The starting design was an 86-residue helical minibinder set against the divalent-cation tolerance protein CutA from Gammaproteobacteria.

Target sequence: MSNHIILFCTCPDQNTASSIAHTLIGENFAACVNILPGLTSVYRWQDRIETAQEYLLLVKTRRDIYPQVERCIQEAHPYELPEIVAVSVEHALPEYLKWIDSCLSK

Starting binder sequence: GPPPVPEAKRQLRRMGERLARILRRVAEHHSSPEEYRRVGVRIAKRAYNYFMFEYGRSEELREFIRKIFEELAEEVERLVEAIRRR

Every structure and binding effect described here was computed, not measured.

The binder's second helix supplied most of the interface, lying across target strand residues such as Tyr43, Trp45 and Glu54 and reaching the loops beside them. Its first helix met Pro78 and Glu80 in one target loop, while binder His29 and His30 sat against target Asn15 and Asp13. Each candidate was made from the best design so far, called the template, and compared with it. All changes were to the binder.

## Candidate 1: His29→Asn + Tyr50→Ala

His29→Asn + Tyr50→Ala left predicted binding about the same. In the first helix, Asn29 stayed against target Asn15 and added a backbone hydrogen bond to it. In the second, Tyr50 had rested on target Glu80 and Leu81, whereas the much smaller alanine reached only Glu80. Binder Arg42 also gained a hydrogen bond to target Tyr79. The changes may have been individually neutral or may have offset each other, and neither was kept.

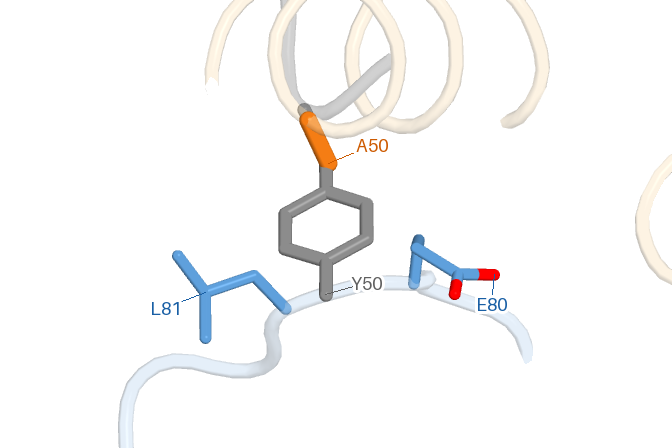
Tyr50→Ala beside target Glu80 and Leu81, with the old side chain in gray, the new one in orange and target residues in blue. Here and below, any dashes link polar atoms that lie close in one sampled model; a bond that most other predictions lack is treated as absent in the text.

## Candidate 2: Tyr48→Asn

Tyr48→Asn was predicted to weaken binding. This second-helix tyrosine had lain against target Trp45 and Gln46 and hydrogen-bonded to the glutamine. The asparagine variant could not be placed reliably, so losing those contacts is a plausible explanation but an unconfirmed one. The template kept its tyrosine.

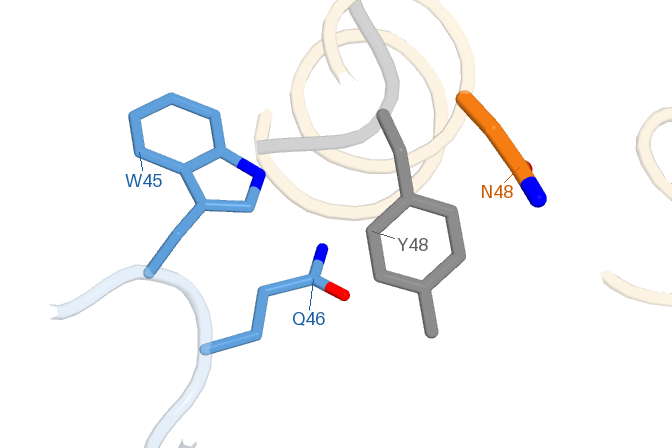
Tyr48→Asn with target Trp45 and Gln46.

## Candidate 3: Arg46→Lys

Predicted binding was essentially unchanged by Arg46→Lys, in the second helix. Lysine preserved the positive charge and the contact with target Tyr79, but not arginine's hydrogen bond to the backbone of target Leu81. Binder Ile43 also lost touch with target Pro12, and binder Tyr48 no longer leaned on target Gln46. These interactions apparently mattered little here, and the template stood.

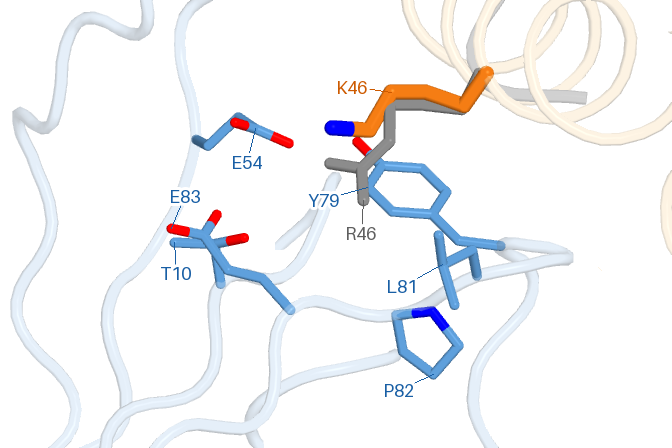
Arg46→Lys among target residues including Glu54, Tyr79 and Leu81.

## Candidate 4: Leu19→Arg

Leu19→Arg was predicted to strengthen binding. Leucine at this first-helix position had made no consistent contact with the target. Arginine lay along target Glu80, formed a salt bridge with it and hydrogen-bonded to the backbone of target Pro78. A long side chain with a positive, hydrogen-donating tip suits a loop that offers both a carboxylate and backbone carbonyls, which probably explains the gain.

Elsewhere, Phe69 in the binder's third helix met target Trp45. Binder Arg42 lost contact with target Ala52, as did binder Ile43 with target Pro12, and binder Tyr48 gave up its hydrogen bond to target Gln46. This candidate became the template.

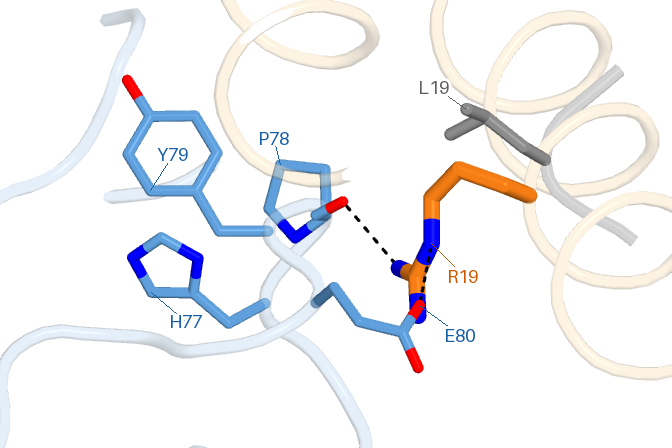
Leu19→Arg with target His77, Pro78, Tyr79 and Glu80.

## Candidate 5: Met15→Arg

With Met15→Arg, predicted binding strengthened again. The methionine, one helical turn from binder Arg19, had only grazed target Glu80, but arginine formed a salt bridge with it. A carboxylate can accept several partners, so the neighbouring arginines plausibly held it together. Binder Arg42 also regained its contact with target Ala52. Arg15 was carried forward.

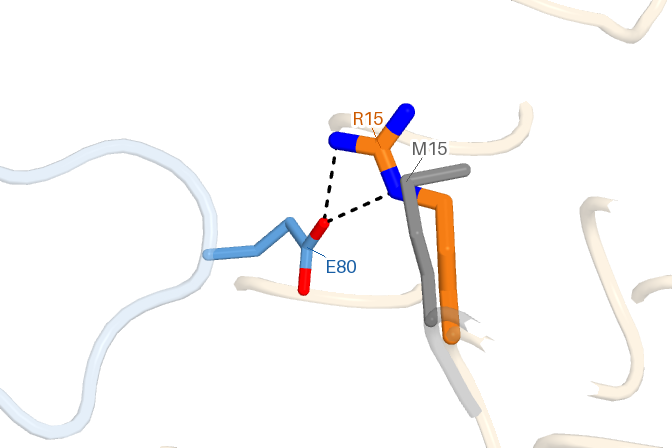
Met15→Arg next to target Glu80.

## Candidate 6: Arg15→Tyr

Arg15→Tyr weakened binding in the prediction. The salt bridge to target Glu80 disappeared, and tyrosine made only glancing contact there. A large but uncharged side chain was apparently no substitute for arginine, which stayed in the template.

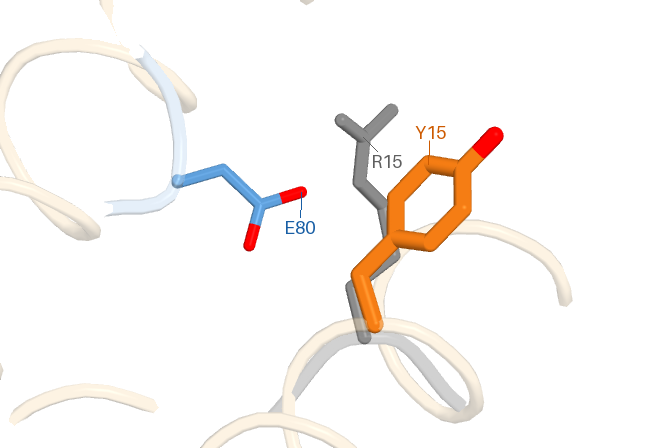
Arg15→Tyr next to target Glu80.

## Candidate 7: Arg15→Asn

Arg15→Asn was also predicted to weaken binding, and it was set aside. The short, neutral amide scarcely reached target Glu80 and could not replace the salt bridge. Methionine, tyrosine and asparagine had now all fared worse than arginine, suggesting that this position benefited from a positive charge with enough reach.

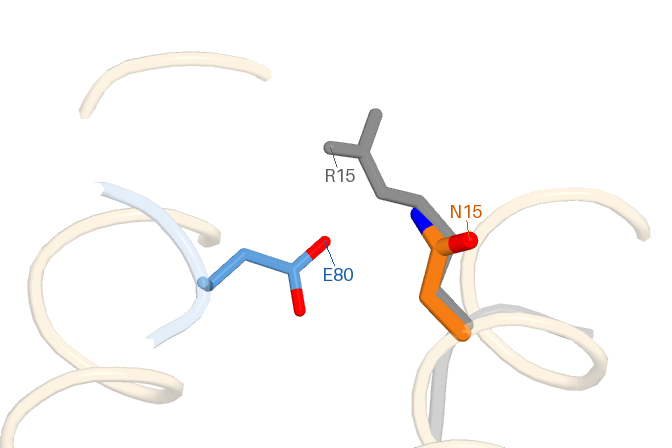
Arg15→Asn next to target Glu80.

## Candidate 8: Ala47→Ile

Ala47→Ile was predicted to weaken binding greatly. Alanine in the second helix had just brushed target Glu80, and isoleucine made similarly faint contact with target Pro78 and Glu80. Binder Arg19 gained a hydrogen bond to the backbone of target His77, and binder Ile43 met target Pro12 again. These contacts do not explain the loss. One possibility is that the bulkier, branched side chain disturbed how the helix sat. Alanine was retained.

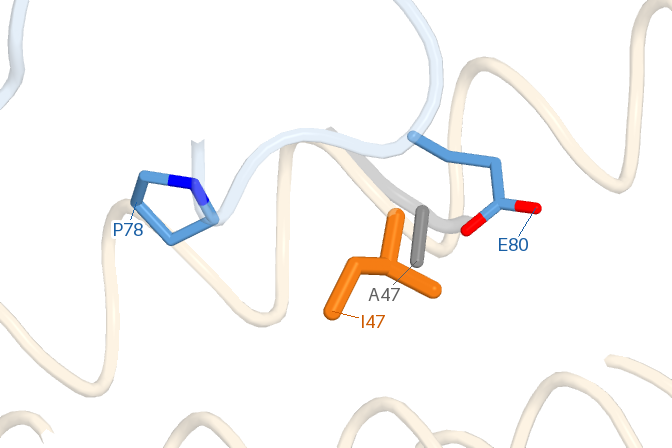
Ala47→Ile with target Pro78 and Glu80.

## Candidate 9: Arg42→His

Arg42→His made no appreciable difference to predicted binding. From the second helix, arginine had contacted target Tyr43, Ala52 and Tyr79 and formed a salt bridge with target Glu54. Histidine covered the same tyrosines and alanine and hydrogen-bonded to both tyrosines. Binder Arg46 took over the bridge to Glu54, and binder Tyr48 recovered its hydrogen bond to target Gln46. These gains may have compensated for the missing arginine. The template did not change.

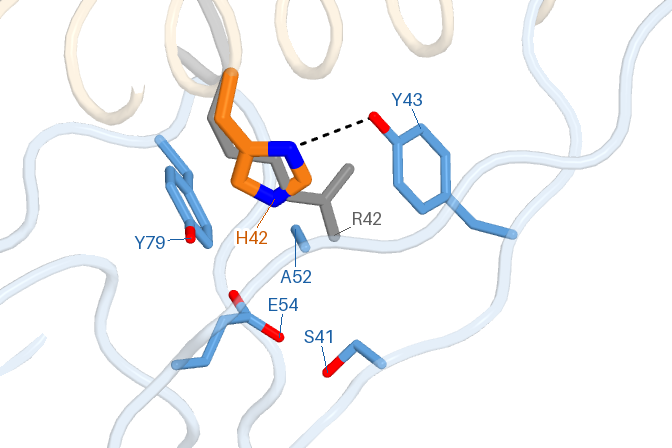
Arg42→His among target Ser41, Tyr43, Ala52, Glu54 and Tyr79.

## Candidate 10: Arg42→Leu + Tyr50→Ala

Together, Arg42→Leu + Tyr50→Ala were predicted to strengthen binding. Leucine nestled against target Pro12, Ala52, Glu54 and Tyr79, a patch with plenty of nonpolar surface, and the salt bridge to Glu54 again passed to binder Arg46. Binder Ala50 kept tyrosine's contact with target Glu80 but not with Leu81, while binder Arg19 added a hydrogen bond to the backbone of target Tyr79.

A hydrophobic residue may suit that patch when a neighbour supplies the charge. However, neither change was tested alone, so the credit belongs to the pair. Both entered the template.

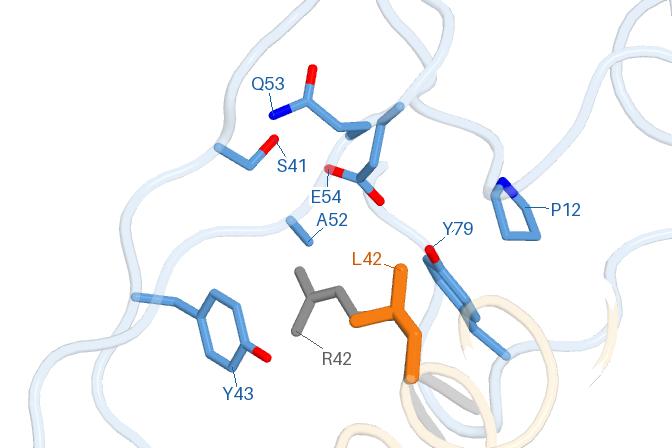
Arg42→Leu among target residues including Pro12, Tyr43, Ala52, Glu54 and Tyr79.

## Candidate 11: Lys45→Tyr + Arg46→Trp

Predicted binding weakened sharply with Lys45→Tyr + Arg46→Trp. In the second helix, Lys45 had rested on target Trp45 and paired with target Glu50, while Arg46 had rested on target Tyr79 and paired with target Glu54. The new rings still found surfaces, tyrosine on target Tyr43 and Trp45 and tryptophan on target Tyr79 and Leu81, but the salt bridges were gone.

Binder Ala47 settled against target Glu80, yet binder His29, Tyr48 and Asn49 lost their respective contacts with target Asn15, Gln46 and the Arg44 backbone. Lost charge and added bulk could both have contributed, and the blame cannot be divided between the changes. Neither was kept.

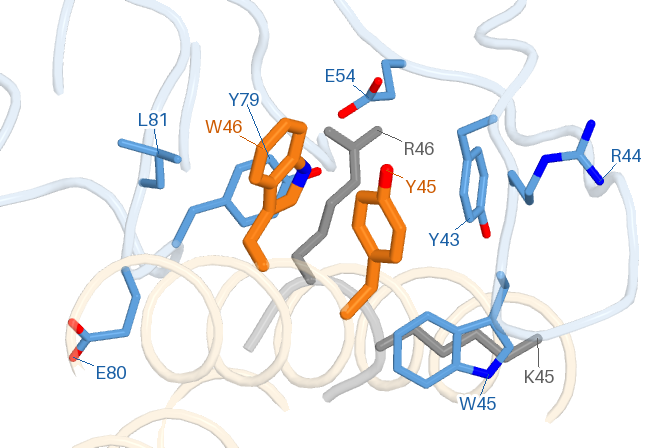
Lys45→Tyr + Arg46→Trp with target residues including Tyr43, Trp45, Glu54, Tyr79 and Leu81.

## Candidate 12: Arg19→Lys

After Arg19→Lys, predicted binding held about level. Lysine still ran along target Glu80, formed the salt bridge and hydrogen-bonded to the backbone of target Pro78, losing only the bond to the backbone of target Tyr79. A long, positive side chain of either kind therefore seemed sufficient. The template retained arginine.

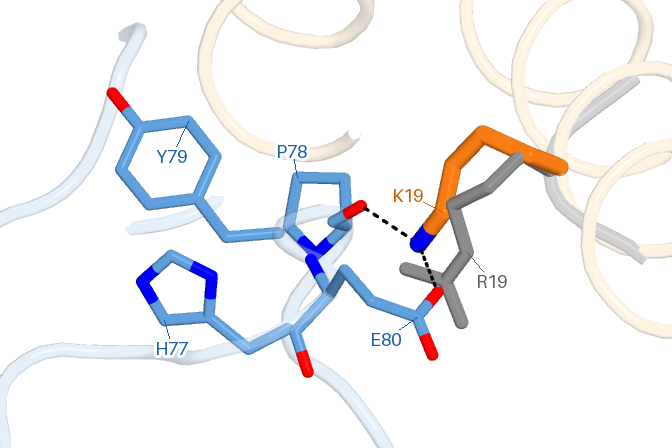
Arg19→Lys with target His77, Pro78, Tyr79 and Glu80.

## Candidate 13: Tyr48→Asp

Tyr48→Asp was roughly neutral for predicted binding and was not adopted. Where tyrosine had lain against target Trp45 and Gln46, aspartate hydrogen-bonded to both and stayed against the tryptophan. Polar contacts could apparently stand in for the ring. The similarly sized asparagine had fared worse, perhaps because an amide accepts hydrogen bonds less strongly than a carboxylate, although it was tested on an earlier template.

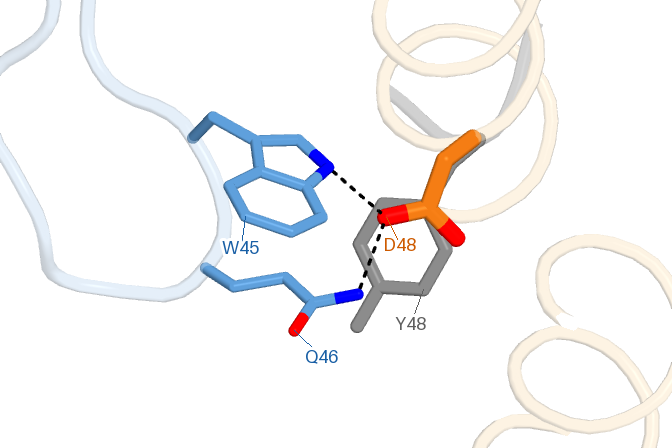
Tyr48→Asp with target Trp45 and Gln46.

## Candidate 14: Ile43→Phe

Ile43→Phe was predicted to weaken binding severely. Isoleucine in the second helix had fitted against target Pro78 and Tyr79, and no trustworthy arrangement emerged for its replacement. The rigid ring may have been too large for the space, but there were no reliable new contacts to confirm this. Isoleucine stayed.

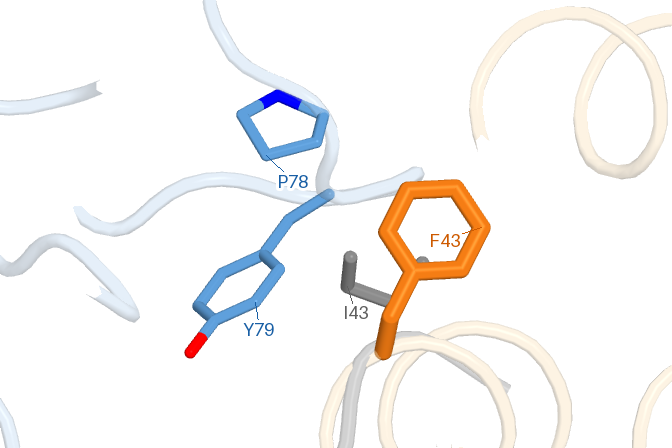
Ile43→Phe with target Pro78 and Tyr79.

## Candidate 15: Phe51→Asn

Phe51→Asn had little effect on predicted binding. The second-helix phenylalanine had leaned on target Glu80, which asparagine only skimmed. Meanwhile, binder Arg15 settled against that glutamate and binder Arg46 against target Tyr43. The ring's contact seemed either minor or readily compensated, and the template was left as it was.

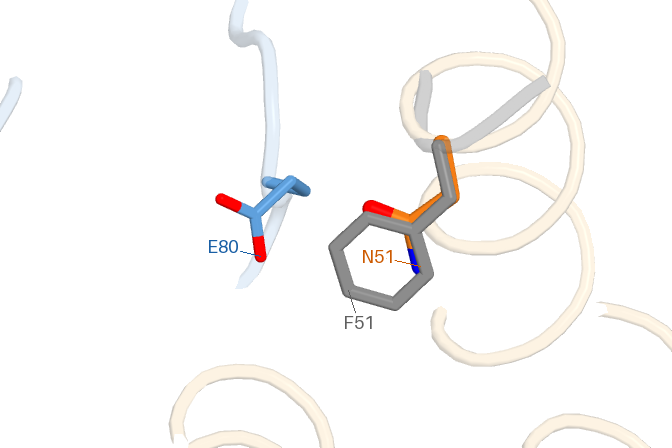
Phe51→Asn next to target Glu80.

## Candidate 16: Ile22→Ala

Ile22→Ala strengthened predicted binding. Although smaller, alanine preserved this first-helix position's contact with target Pro78. Binder Val26 now reached the same proline, and binder Arg19 came to lie against target Tyr79. New contacts one turn to either side suggest that removing bulk let the helix sit more snugly on the loop. This candidate became the template.

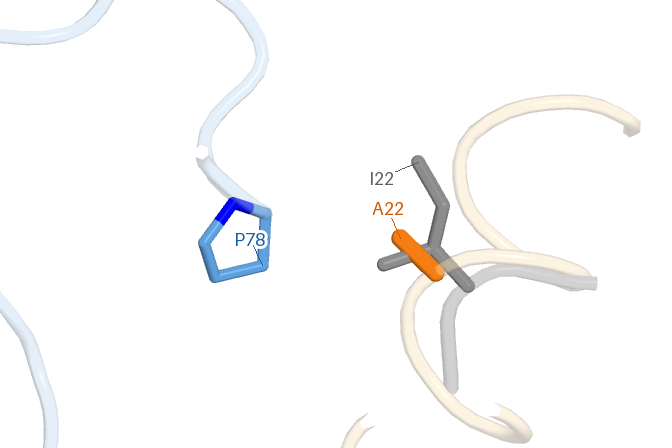
Ile22→Ala next to target Pro78.

## Candidate 17: Lys45→Val

Lys45→Val was predicted to weaken binding and was not kept. Valine maintained the contact with target Trp45 but could not form lysine's salt bridge to target Glu50. The missing charge pair is a likely cause, consistent with the earlier candidate carrying tyrosine here, though valine's lower preference for helices may also have contributed.

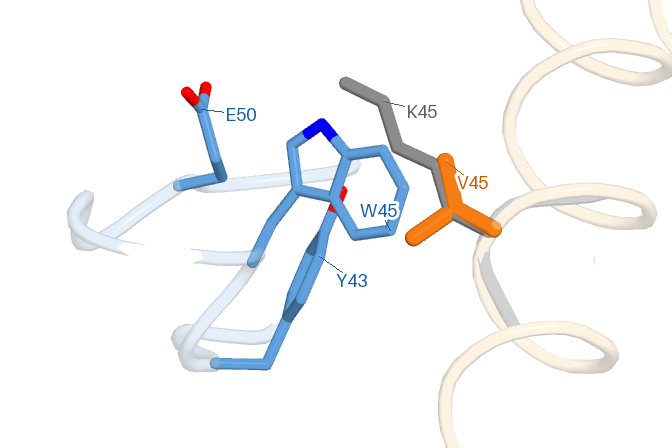
Lys45→Val with target Tyr43, Trp45 and Glu50.

## The final design and what the target wants

The best design overall was candidate 16, which carried Met15→Arg + Leu19→Arg + Ile22→Ala + Arg42→Leu + Tyr50→Ala. It was predicted to bind far better than the starting design, and its interface was modelled with confidence.

Final binder sequence: GPPPVPEAKRQLRRRGERRARALRRVAEHHSSPEEYRRVGVLIAKRAYNAFMFEYGRSEELREFIRKIFEELAEEVERLVEAIRRR

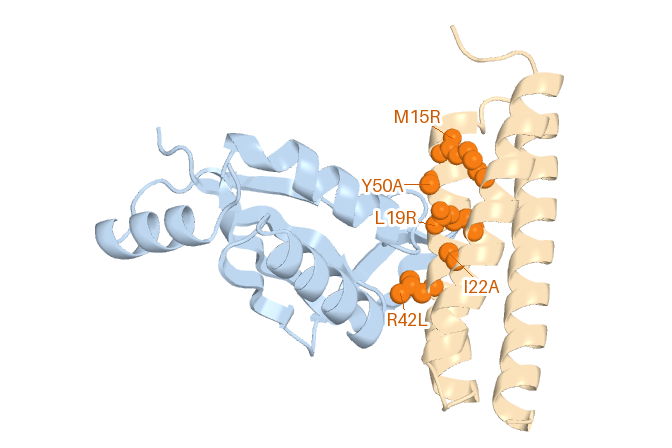
The whole final complex, with the target in pale blue, the binder in pale orange and side chains that differ from the start as orange spheres.

The predictions favored a close, charge-matched fit around the target loop from Pro78 to Glu80. On the binder's first helix, that meant arginine at 15 and arginine or lysine at 19 to engage target Glu80, with a small residue at 22 beside Val26 on target Pro78. On the second helix, they favored isoleucine at 43 against the same loop and positive side chains at 45 and 46, facing target Glu50 and Glu54. Leucine at binder position 42 and alanine at 50 were favored as a pair. Binder position 48 accepted tyrosine or aspartate against target Trp45 and Gln46, while 51 tolerated the loss of its ring.

The binder changes to avoid, by these predictions, were uncharged residues at 15 or 45, aromatic rings at 45 and 46 together, asparagine at 48, and extra bulk near target Pro78, particularly phenylalanine at 43 or isoleucine at 47.